Side-chain changes in a minibinder against a Streptomyces HD domain-containing protein

The starting design is a 69-residue helical minibinder that lies against an HD domain-containing protein from Streptomyces, mainly through its second helix. All structures and binding outcomes described here are computed predictions, and none has been tested by experiment.

Target sequence: MELRGVEELMDLLHACRGTPEHGGGPVGPVDLHQHALQTAALLRRSRPADKELQVAGLVHVIGRLLAPGDPARHARIAADAVRHLLGDRVARLVHDSAYATDRGPHVDADALTVRQADEAGRVPGVDAGVLEDWRTLLGLVAEQHSRLGVLD

Starting design: SIEELEEEIRELEERIRGIREEIVGVREEIAAAGGDDEELARLEEKLAKKLIRAGRLEVKVEELREALR

A model of the two together, with the target as the first chain:
Amino acid sequence: MELRGVEELMDLLHACRGTPEHGGGPVGPVDLHQHALQTAALLRRSRPADKELQVAGLVHVIGRLLAPGDPARHARIAADAVRHLLGDRVARLVHDSAYATDRGPHVDADALTVRQADEAGRVPGVDAGVLEDWRTLLGLVAEQHSRLGVLD
Amino acid sequence: SIEELEEEIRELEERIRGIREEIVGVREEIAAAGGDDEELARLEEKLAKKLIRAGRLEVKVEELREALR
């Protein structure tokens, strides 16, 4: 499915509340909503100028919500859901972070950075802020790709 | 009034609970689909629409709770 606007994406990210971070297993220290916020906050801290990287971290979780019990498809489903709204780079980072490794002939540093933030962003009791704080950035990224078209 | 807002919140929370029960049912259908790609795509689209609706209602509840403060 393809998200039609920032409002649908925000609604979907709100629906992550109460969902275990691994999409159906019994225990995680935080829910999927909090996990998304922590991942995005980590990326904002380490890479403050890279807005698309931060947005990729925020939204990378949605495949776990949309395709429960099928981890092999999480990355593709999330990337397909956001590509037209947030652009090809965000979609690529969402997809490739699931397979990123520091081993092999071609290391994608940005995708690895997203993956590392995903792995770290599950700390109970951390104040990662609220989803509403990300609305303006999501709108700016979406407007850039919608208005210009050339960058897609 | 406060009582009117609290009743509206309770009604919305009941609607959200109903949608979440429907989501459980759709997830069970996805698990039972057995690799039929066309059926899986249809069910996943159905799931996404229900999740978006539940999220929208949850936003509404948060707005009403903020108004009570």

At the center of the interface, binder Leu51 rests against target Leu12, Ala15 and Leu65, and binder Ile52 against target Glu8, Asp11 and Leu12. Nearby, binder Leu47 meets target Leu66 and Pro68, while binder Ala48 and Val59 contact target Met1 and His14, respectively. Binder Glu44, Arg56 and Glu62 form salt bridges with target Arg73, Asp11 and Arg17, in that order. From helix 1, binder Arg27 reaches target Leu65 and Pro68. Each variant is made from and compared with the best design so far, called the reference, which is initially the starting design.

The R27I variant outperforms the starting design in silico. Isoleucine gives up the arginine's hydrogen bond to the backbone of target Leu65 but stays against target Pro68, suggesting that a compact nonpolar side chain suits the proline ring. Binder Arg56 also gains contact with target Asp11, while binder Leu47 leaves target Leu66. R27I is carried forward.

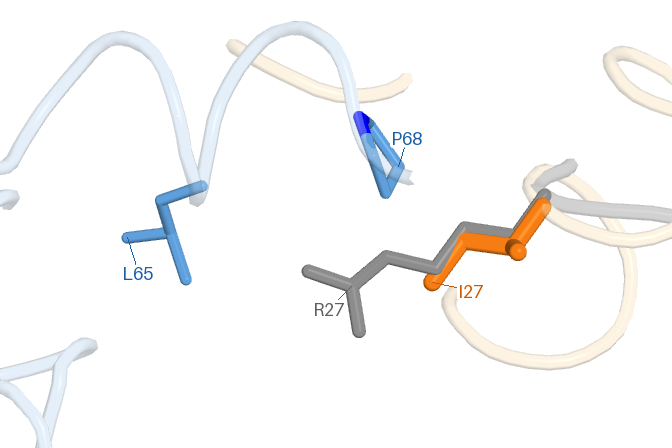
R27I beside target Leu65 and Pro68, with the old side chain in gray, the new one in orange and target residues in blue. Dashes in these pictures mark polar contacts in a single prediction; some don't hold up in repeat predictions, and the text doesn't count them.

Combining R20N, E45K and L51I sharply reduces predicted binding, and the variant cannot be placed reliably on the target. In the reference, binder Arg20 only grazes target Ala15 and Arg17, as binder Glu45 does target Met1, whereas Leu51 fills the hydrophobic center. Isoleucine branches closer to the backbone than leucine and may fit there poorly, but its effect is not isolated.

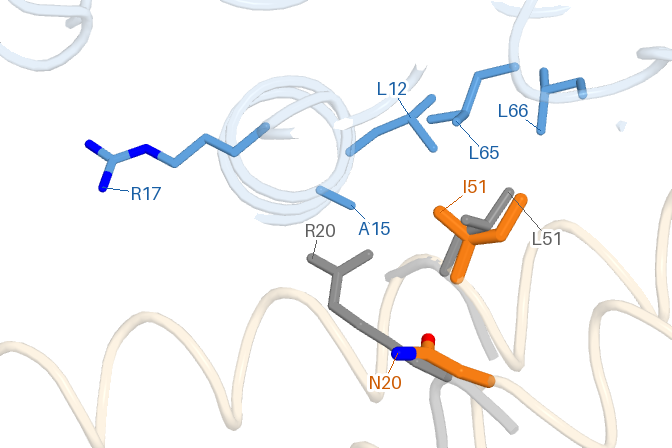
L51I and R20N with target Leu12, Ala15, Arg17, Leu65 and Leu66.

A variant carrying E44S, L51I and I52V underperforms by a wide margin in silico, again without a dependable bound arrangement. Serine cannot replace the salt bridge to target Arg73, and valine offers less surface to target Glu8, Asp11 and Leu12. With the binder's central leucine also reshaped, any of these changes could contribute.

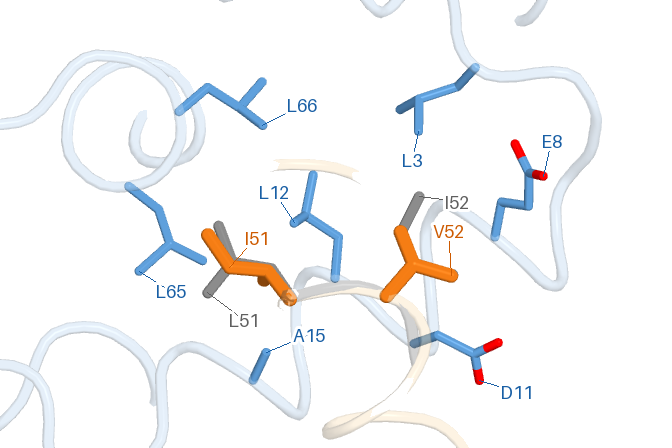
L51I and I52V overlaid on the reference complex, near target Glu8, Asp11, Leu12, Ala15 and Leu65.

Together, R20V, E45L and A48F are predicted to destabilize the complex severely. The binder's placement is too uncertain to assign new contacts. In the reference, its small Ala48 sits against target Met1, so a phenyl ring may crowd that site, although the two charge removals could also matter.

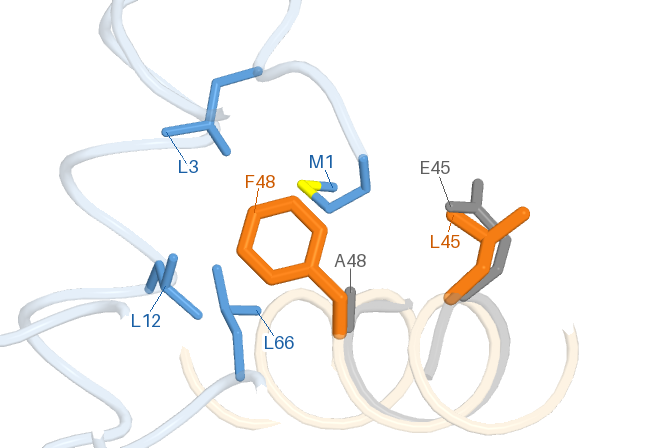
A48F and E45L overlaid on the reference complex, near target Met1, Leu3, Leu12 and Leu66.

With E45G, L47F and E58M, predicted binding is greatly reduced. Binder Phe47 reaches target Leu66 as well as Pro68, and binder Met58 lies along target His14, Ala15 and Arg17, which the glutamate only brushed. However, binder Ile27, Leu51 and Arg56 lose their packing with target Pro68, Ala15 and Asp11, respectively. The new contacts seem to come at the expense of existing ones, and Gly45 may also weaken helix 2.

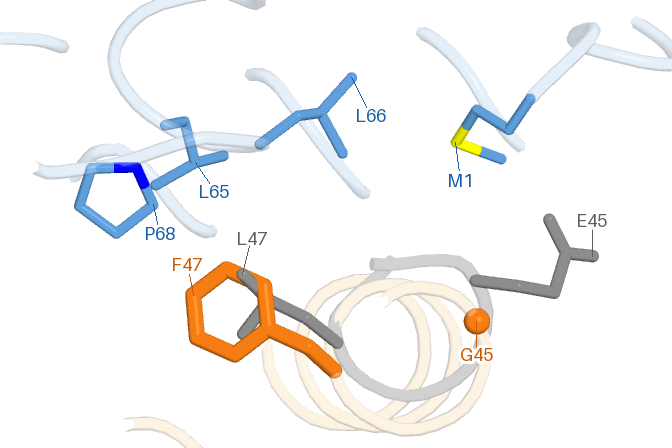
L47F and E45G with target Met1, Leu65, Leu66 and Pro68.

E63R leaves predicted binding essentially unchanged. Binder Glu63, late in helix 2, has no lasting target contact, and the arginine brings a positive charge close to target Arg135. Like charges offer no obvious benefit, and the change is not kept.

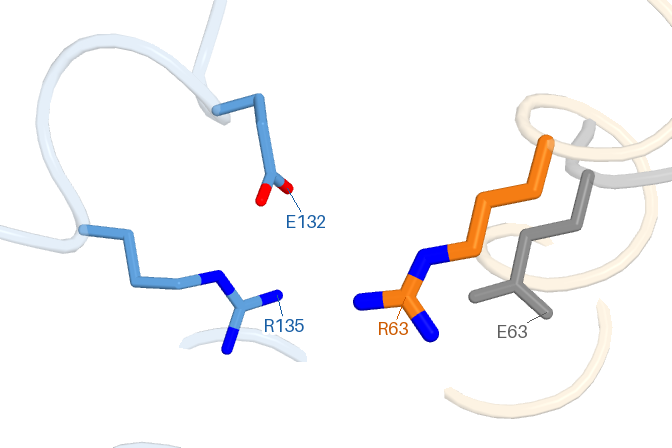
E63R with target Glu132 and Arg135.

The E66M variant performs about as well as the reference in silico. Neither side chain engages the target from this position near the binder's C-terminus. Binder Arg56 loses its packing against target Asp11 at no evident cost, and the reference still carries only R27I.

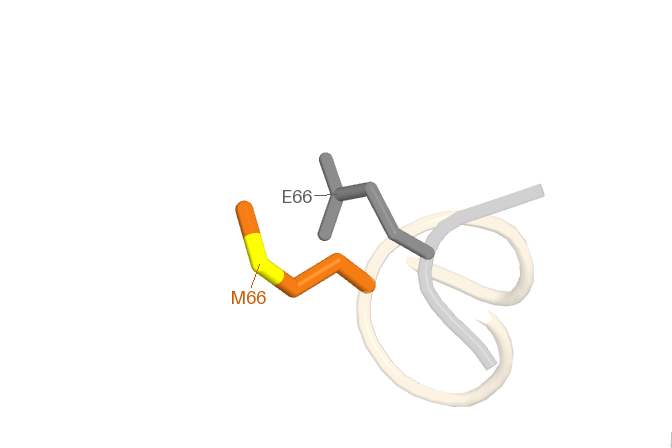
E66M, with no target residue close enough to be drawn.

Introducing R20I, E44D and G55Y strongly reduces predicted binding. Binder Ile20 is out of contact, the shorter Asp44 still pairs with target Arg73, and binder Tyr55 presses against target Asp11 and His14, where glycine made only slight contact. Binder Leu40, Glu45 and Leu47 gain contacts with target Arg73, Met1 and Leu66, respectively, but binder Leu47, Leu51 and Val59 lose target Pro68, Ala15 and His14. A bulky ring or a shorter salt bridge could plausibly shift the helix in this way.

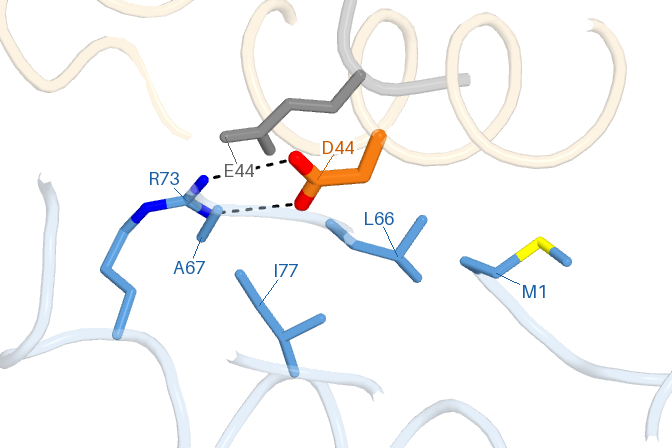
E44D with target Met1, Leu66, Ala67, Arg73 and Ile77.

The pair E44Y and E45I underperforms heavily in silico and yields no trustworthy model of the complex. Both changes remove negative charge from helix 2. Loss of the salt bridge to target Arg73 is a plausible cause, though the added bulk and the change beside target Met1 cannot be excluded.

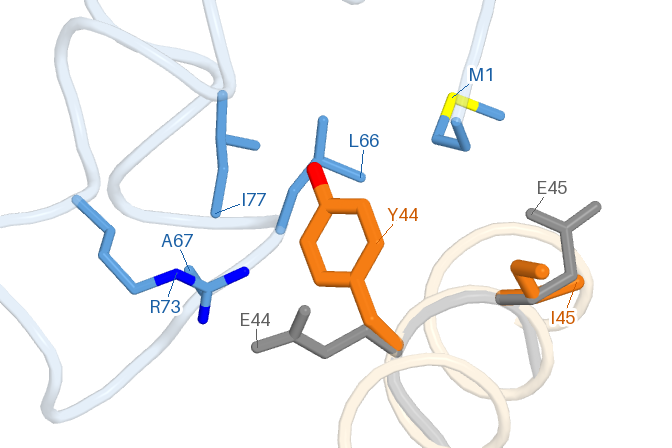
E44Y and E45I overlaid on the reference complex, near target Met1, Leu66 and Arg73.

With E21A and I52L, predicted binding is improved. Binder position 21, in helix 1, has no stable target contact before or after. Binder Leu52 keeps the isoleucine's contacts with target Glu8 and Leu12 and drops the one with Asp11. Leucine may fit this surface better, and both new residues generally favor helices, but their contributions cannot be separated. Both join R27I in the reference.

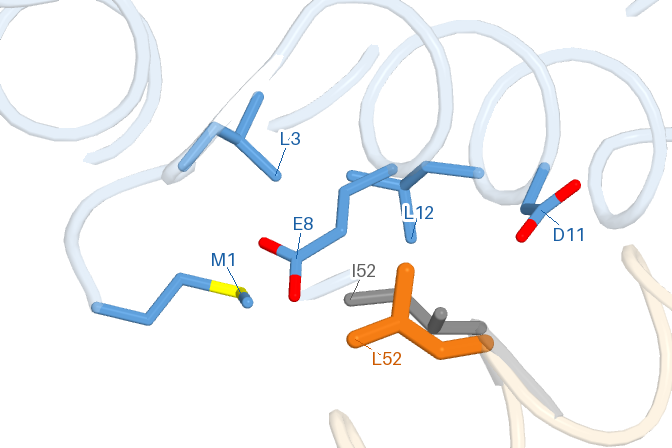
I52L with target Met1, Leu3, Glu8, Asp11 and Leu12.

E44S combined with L52V is predicted to destabilize the complex greatly, leaving the binder's position unresolved. The variant removes the charge that pairs with target Arg73 and shortens the side chain facing target Glu8 and Leu12. Ser44 and Val52 appeared earlier alongside L51I, and this result shows that the pair is damaging even with binder Leu51 intact.

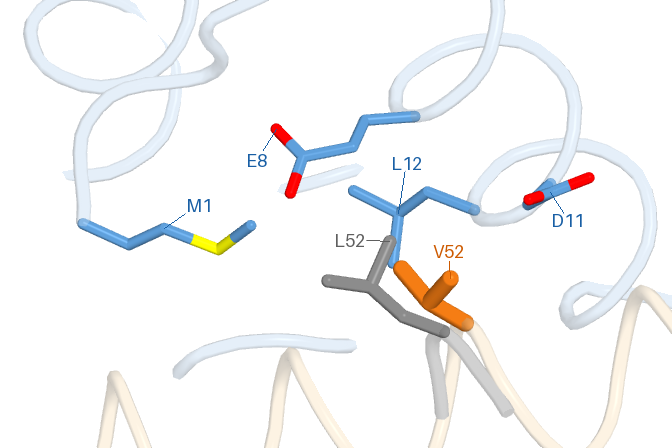
L52V with target Met1, Glu8, Asp11 and Leu12.

When E63R is made in the updated reference, predicted binding is again about the same. The arginine once more approaches the like charge of target Arg135 from a position that had no regular partner. The binder retains Glu63.

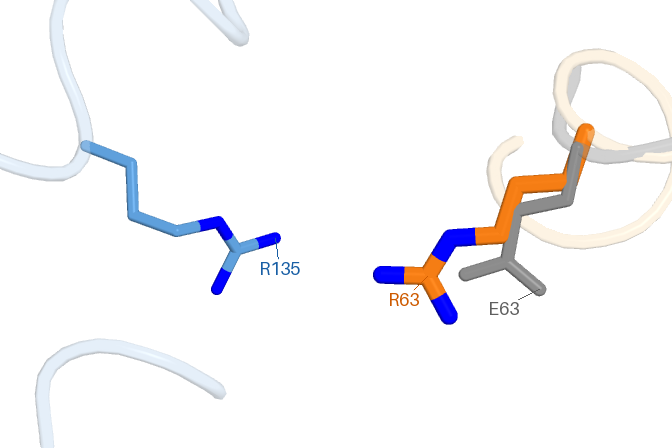
E63R beside target Arg135.

R20Y underperforms the reference in silico. In the current reference, binder Arg20 reaches from helix 1 to hydrogen-bond with the backbone of target Ala15 and Arg17. Tyrosine trades those bonds for contact with target Gly18. This single change suggests that a long, flexible hydrogen-bond donor suits the exposed backbone better than an aromatic ring does.

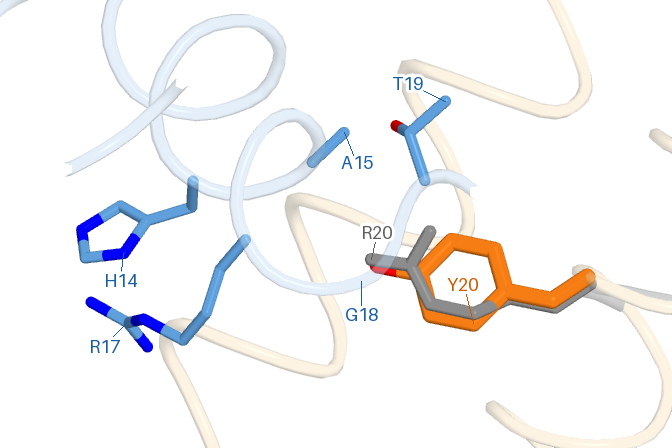
R20Y with target His14, Ala15, Arg17, Gly18 and Thr19.

The combination of I30V, L40V and R56M reduces predicted binding. The shorter valines lose marginal contacts with target Pro68 and Arg73, respectively. Binder Arg56, which in this reference forms a salt bridge with target Glu7 and lies against Asp11, becomes a neutral residue that only skims Asp11. Lost charge pairing at this acidic patch is a likely contributor, though it is not tested alone.

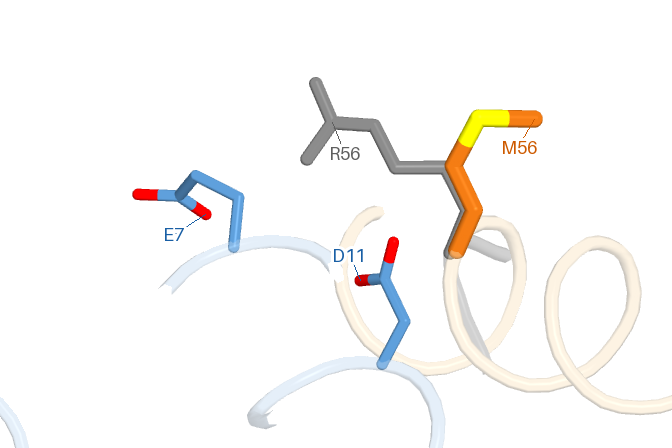
R56M with target Glu7 and Asp11.

For A48L with L51A, predicted binding falls steeply. Binder Leu48 extends beyond target Met1 to Leu12 and Leu66, but binder Ala51 hardly reaches the target Leu12, Ala15 and Leu65 surface that leucine covered. Binder Leu47 switches from target Pro68 to Leu66, and binder Glu58 gains target Arg17. Extra bulk one helical turn away apparently does not substitute for the central leucine.

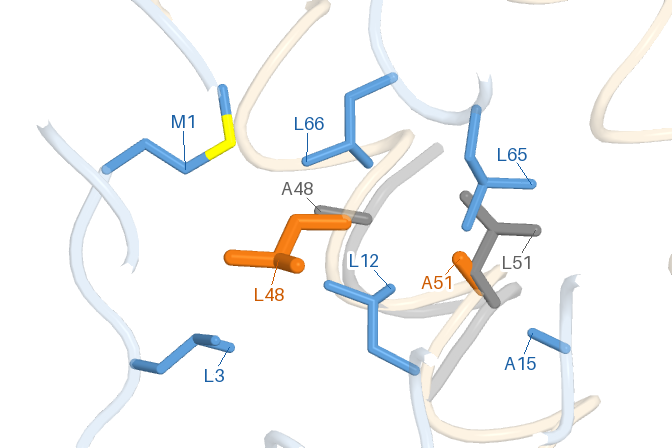
L51A and A48L with target Met1, Leu12, Ala15, Leu65 and Leu66.

E28R, V59G and K60R together are predicted to stabilize the complex. Binder positions 28 and 60 make no persistent target contact in either form. Binder Gly59 keeps only a trace of the valine's contact with target His14, while binder Glu58 settles against target His14 and Arg17. Removing the valine may let helix 2 approach more closely, but the arginines could act through overall charge or helix stability. All three changes enter the reference.

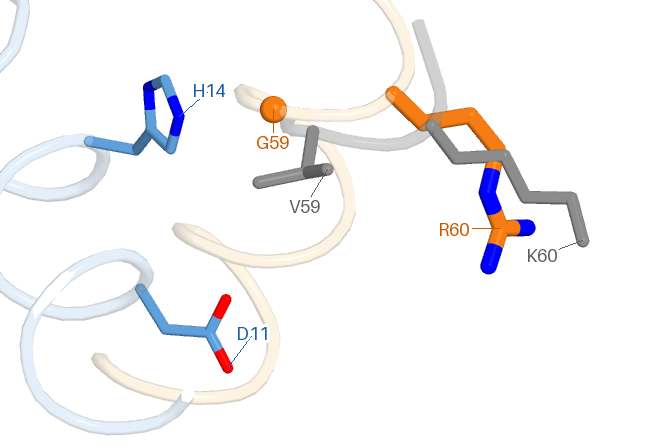
V59G and K60R with target Asp11 and His14.

The L47W variant underperforms markedly in silico. Tryptophan contacts target Pro68 as leucine did, but binder Ile27 loses its own contact with that proline, and a salt bridge gained between binder Arg56 and target Asp11 does not compensate. The same loss accompanied Phe47, suggesting that an aromatic ring here keeps helix 1 away from the target loop.

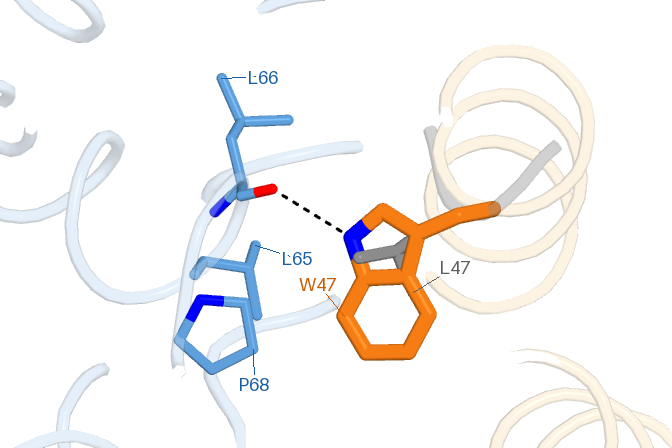
L47W with target Leu65, Leu66 and Pro68.

With I2A, A54K and E63R, predicted binding is effectively unchanged. Binder position 2 stays out of contact, and Arg63 again lies near target Arg135. Unlike the alanine it replaces, binder Lys54 hydrogen-bonds to the backbone of target Ala15 and Arg17, while binder Arg20 loses its bond to Arg17, so one donor may partly replace another. Binder Glu62 also gains contacts with target His14 and Val130 and a hydrogen bond to the backbone of target Glu132. The contacts do not explain why these additions bring no benefit, and the variant is not adopted.

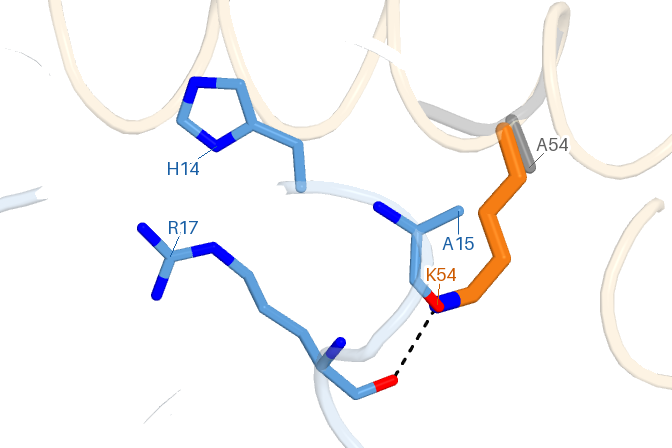
A54K with target His14, Ala15 and Arg17.

The best design overall carries E21A, R27I, E28R, I52L, V59G and K60R. It far outperforms the starting design in silico, and its interface is predicted with confidence.

Final design: SIEELEEEIRELEERIRGIRAEIVGVIREIAAAGGDDEELARLEEKLAKKLLRAGRLEGRVEELREALR

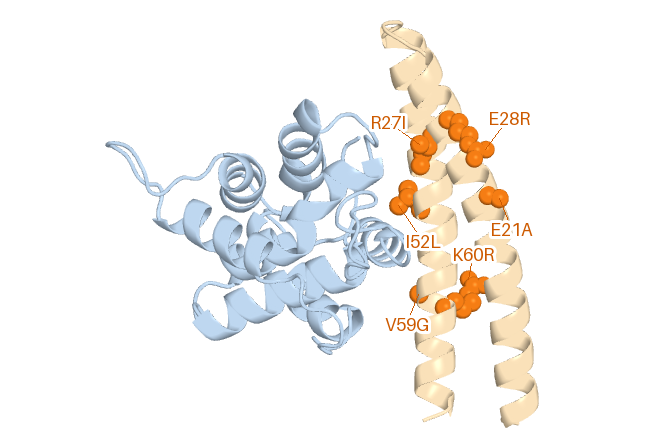
The final complex, with the target in pale blue, the binder in pale orange and the side chains that differ from the start as orange spheres.

For this target, the predictions favor a closely fitted aliphatic core. In the final design, binder Leu51 covers target Ala15 and Leu65, binder Leu52 meets target Met1, Glu8 and Leu12, and the binder's small Ala48 adjoins target Met1. Binder Ile27 and Leu47 share target Pro68, and single changes support both choices. Around this core, the favored binder has acidic Glu44 and Glu62 opposite target Arg73 and Arg17, Glu58 against target His14 and Arg17, and Arg20 donating a hydrogen bond to the backbone of target Arg17. Combined changes more tentatively support a positive charge at binder position 56 and glycine at positions 55 and 59.

The predictions disfavor tryptophan at binder position 47 and tyrosine at position 20. They also disfavor combinations that put aromatic rings at positions 44, 47, 48 or 55, replace Glu44 or Leu51, or shorten position 52 to valine, while the changes at positions 63 and 66 make little difference. Added contacts do not pay off in these models when they cost the binder its fit against target Pro68 or Ala15.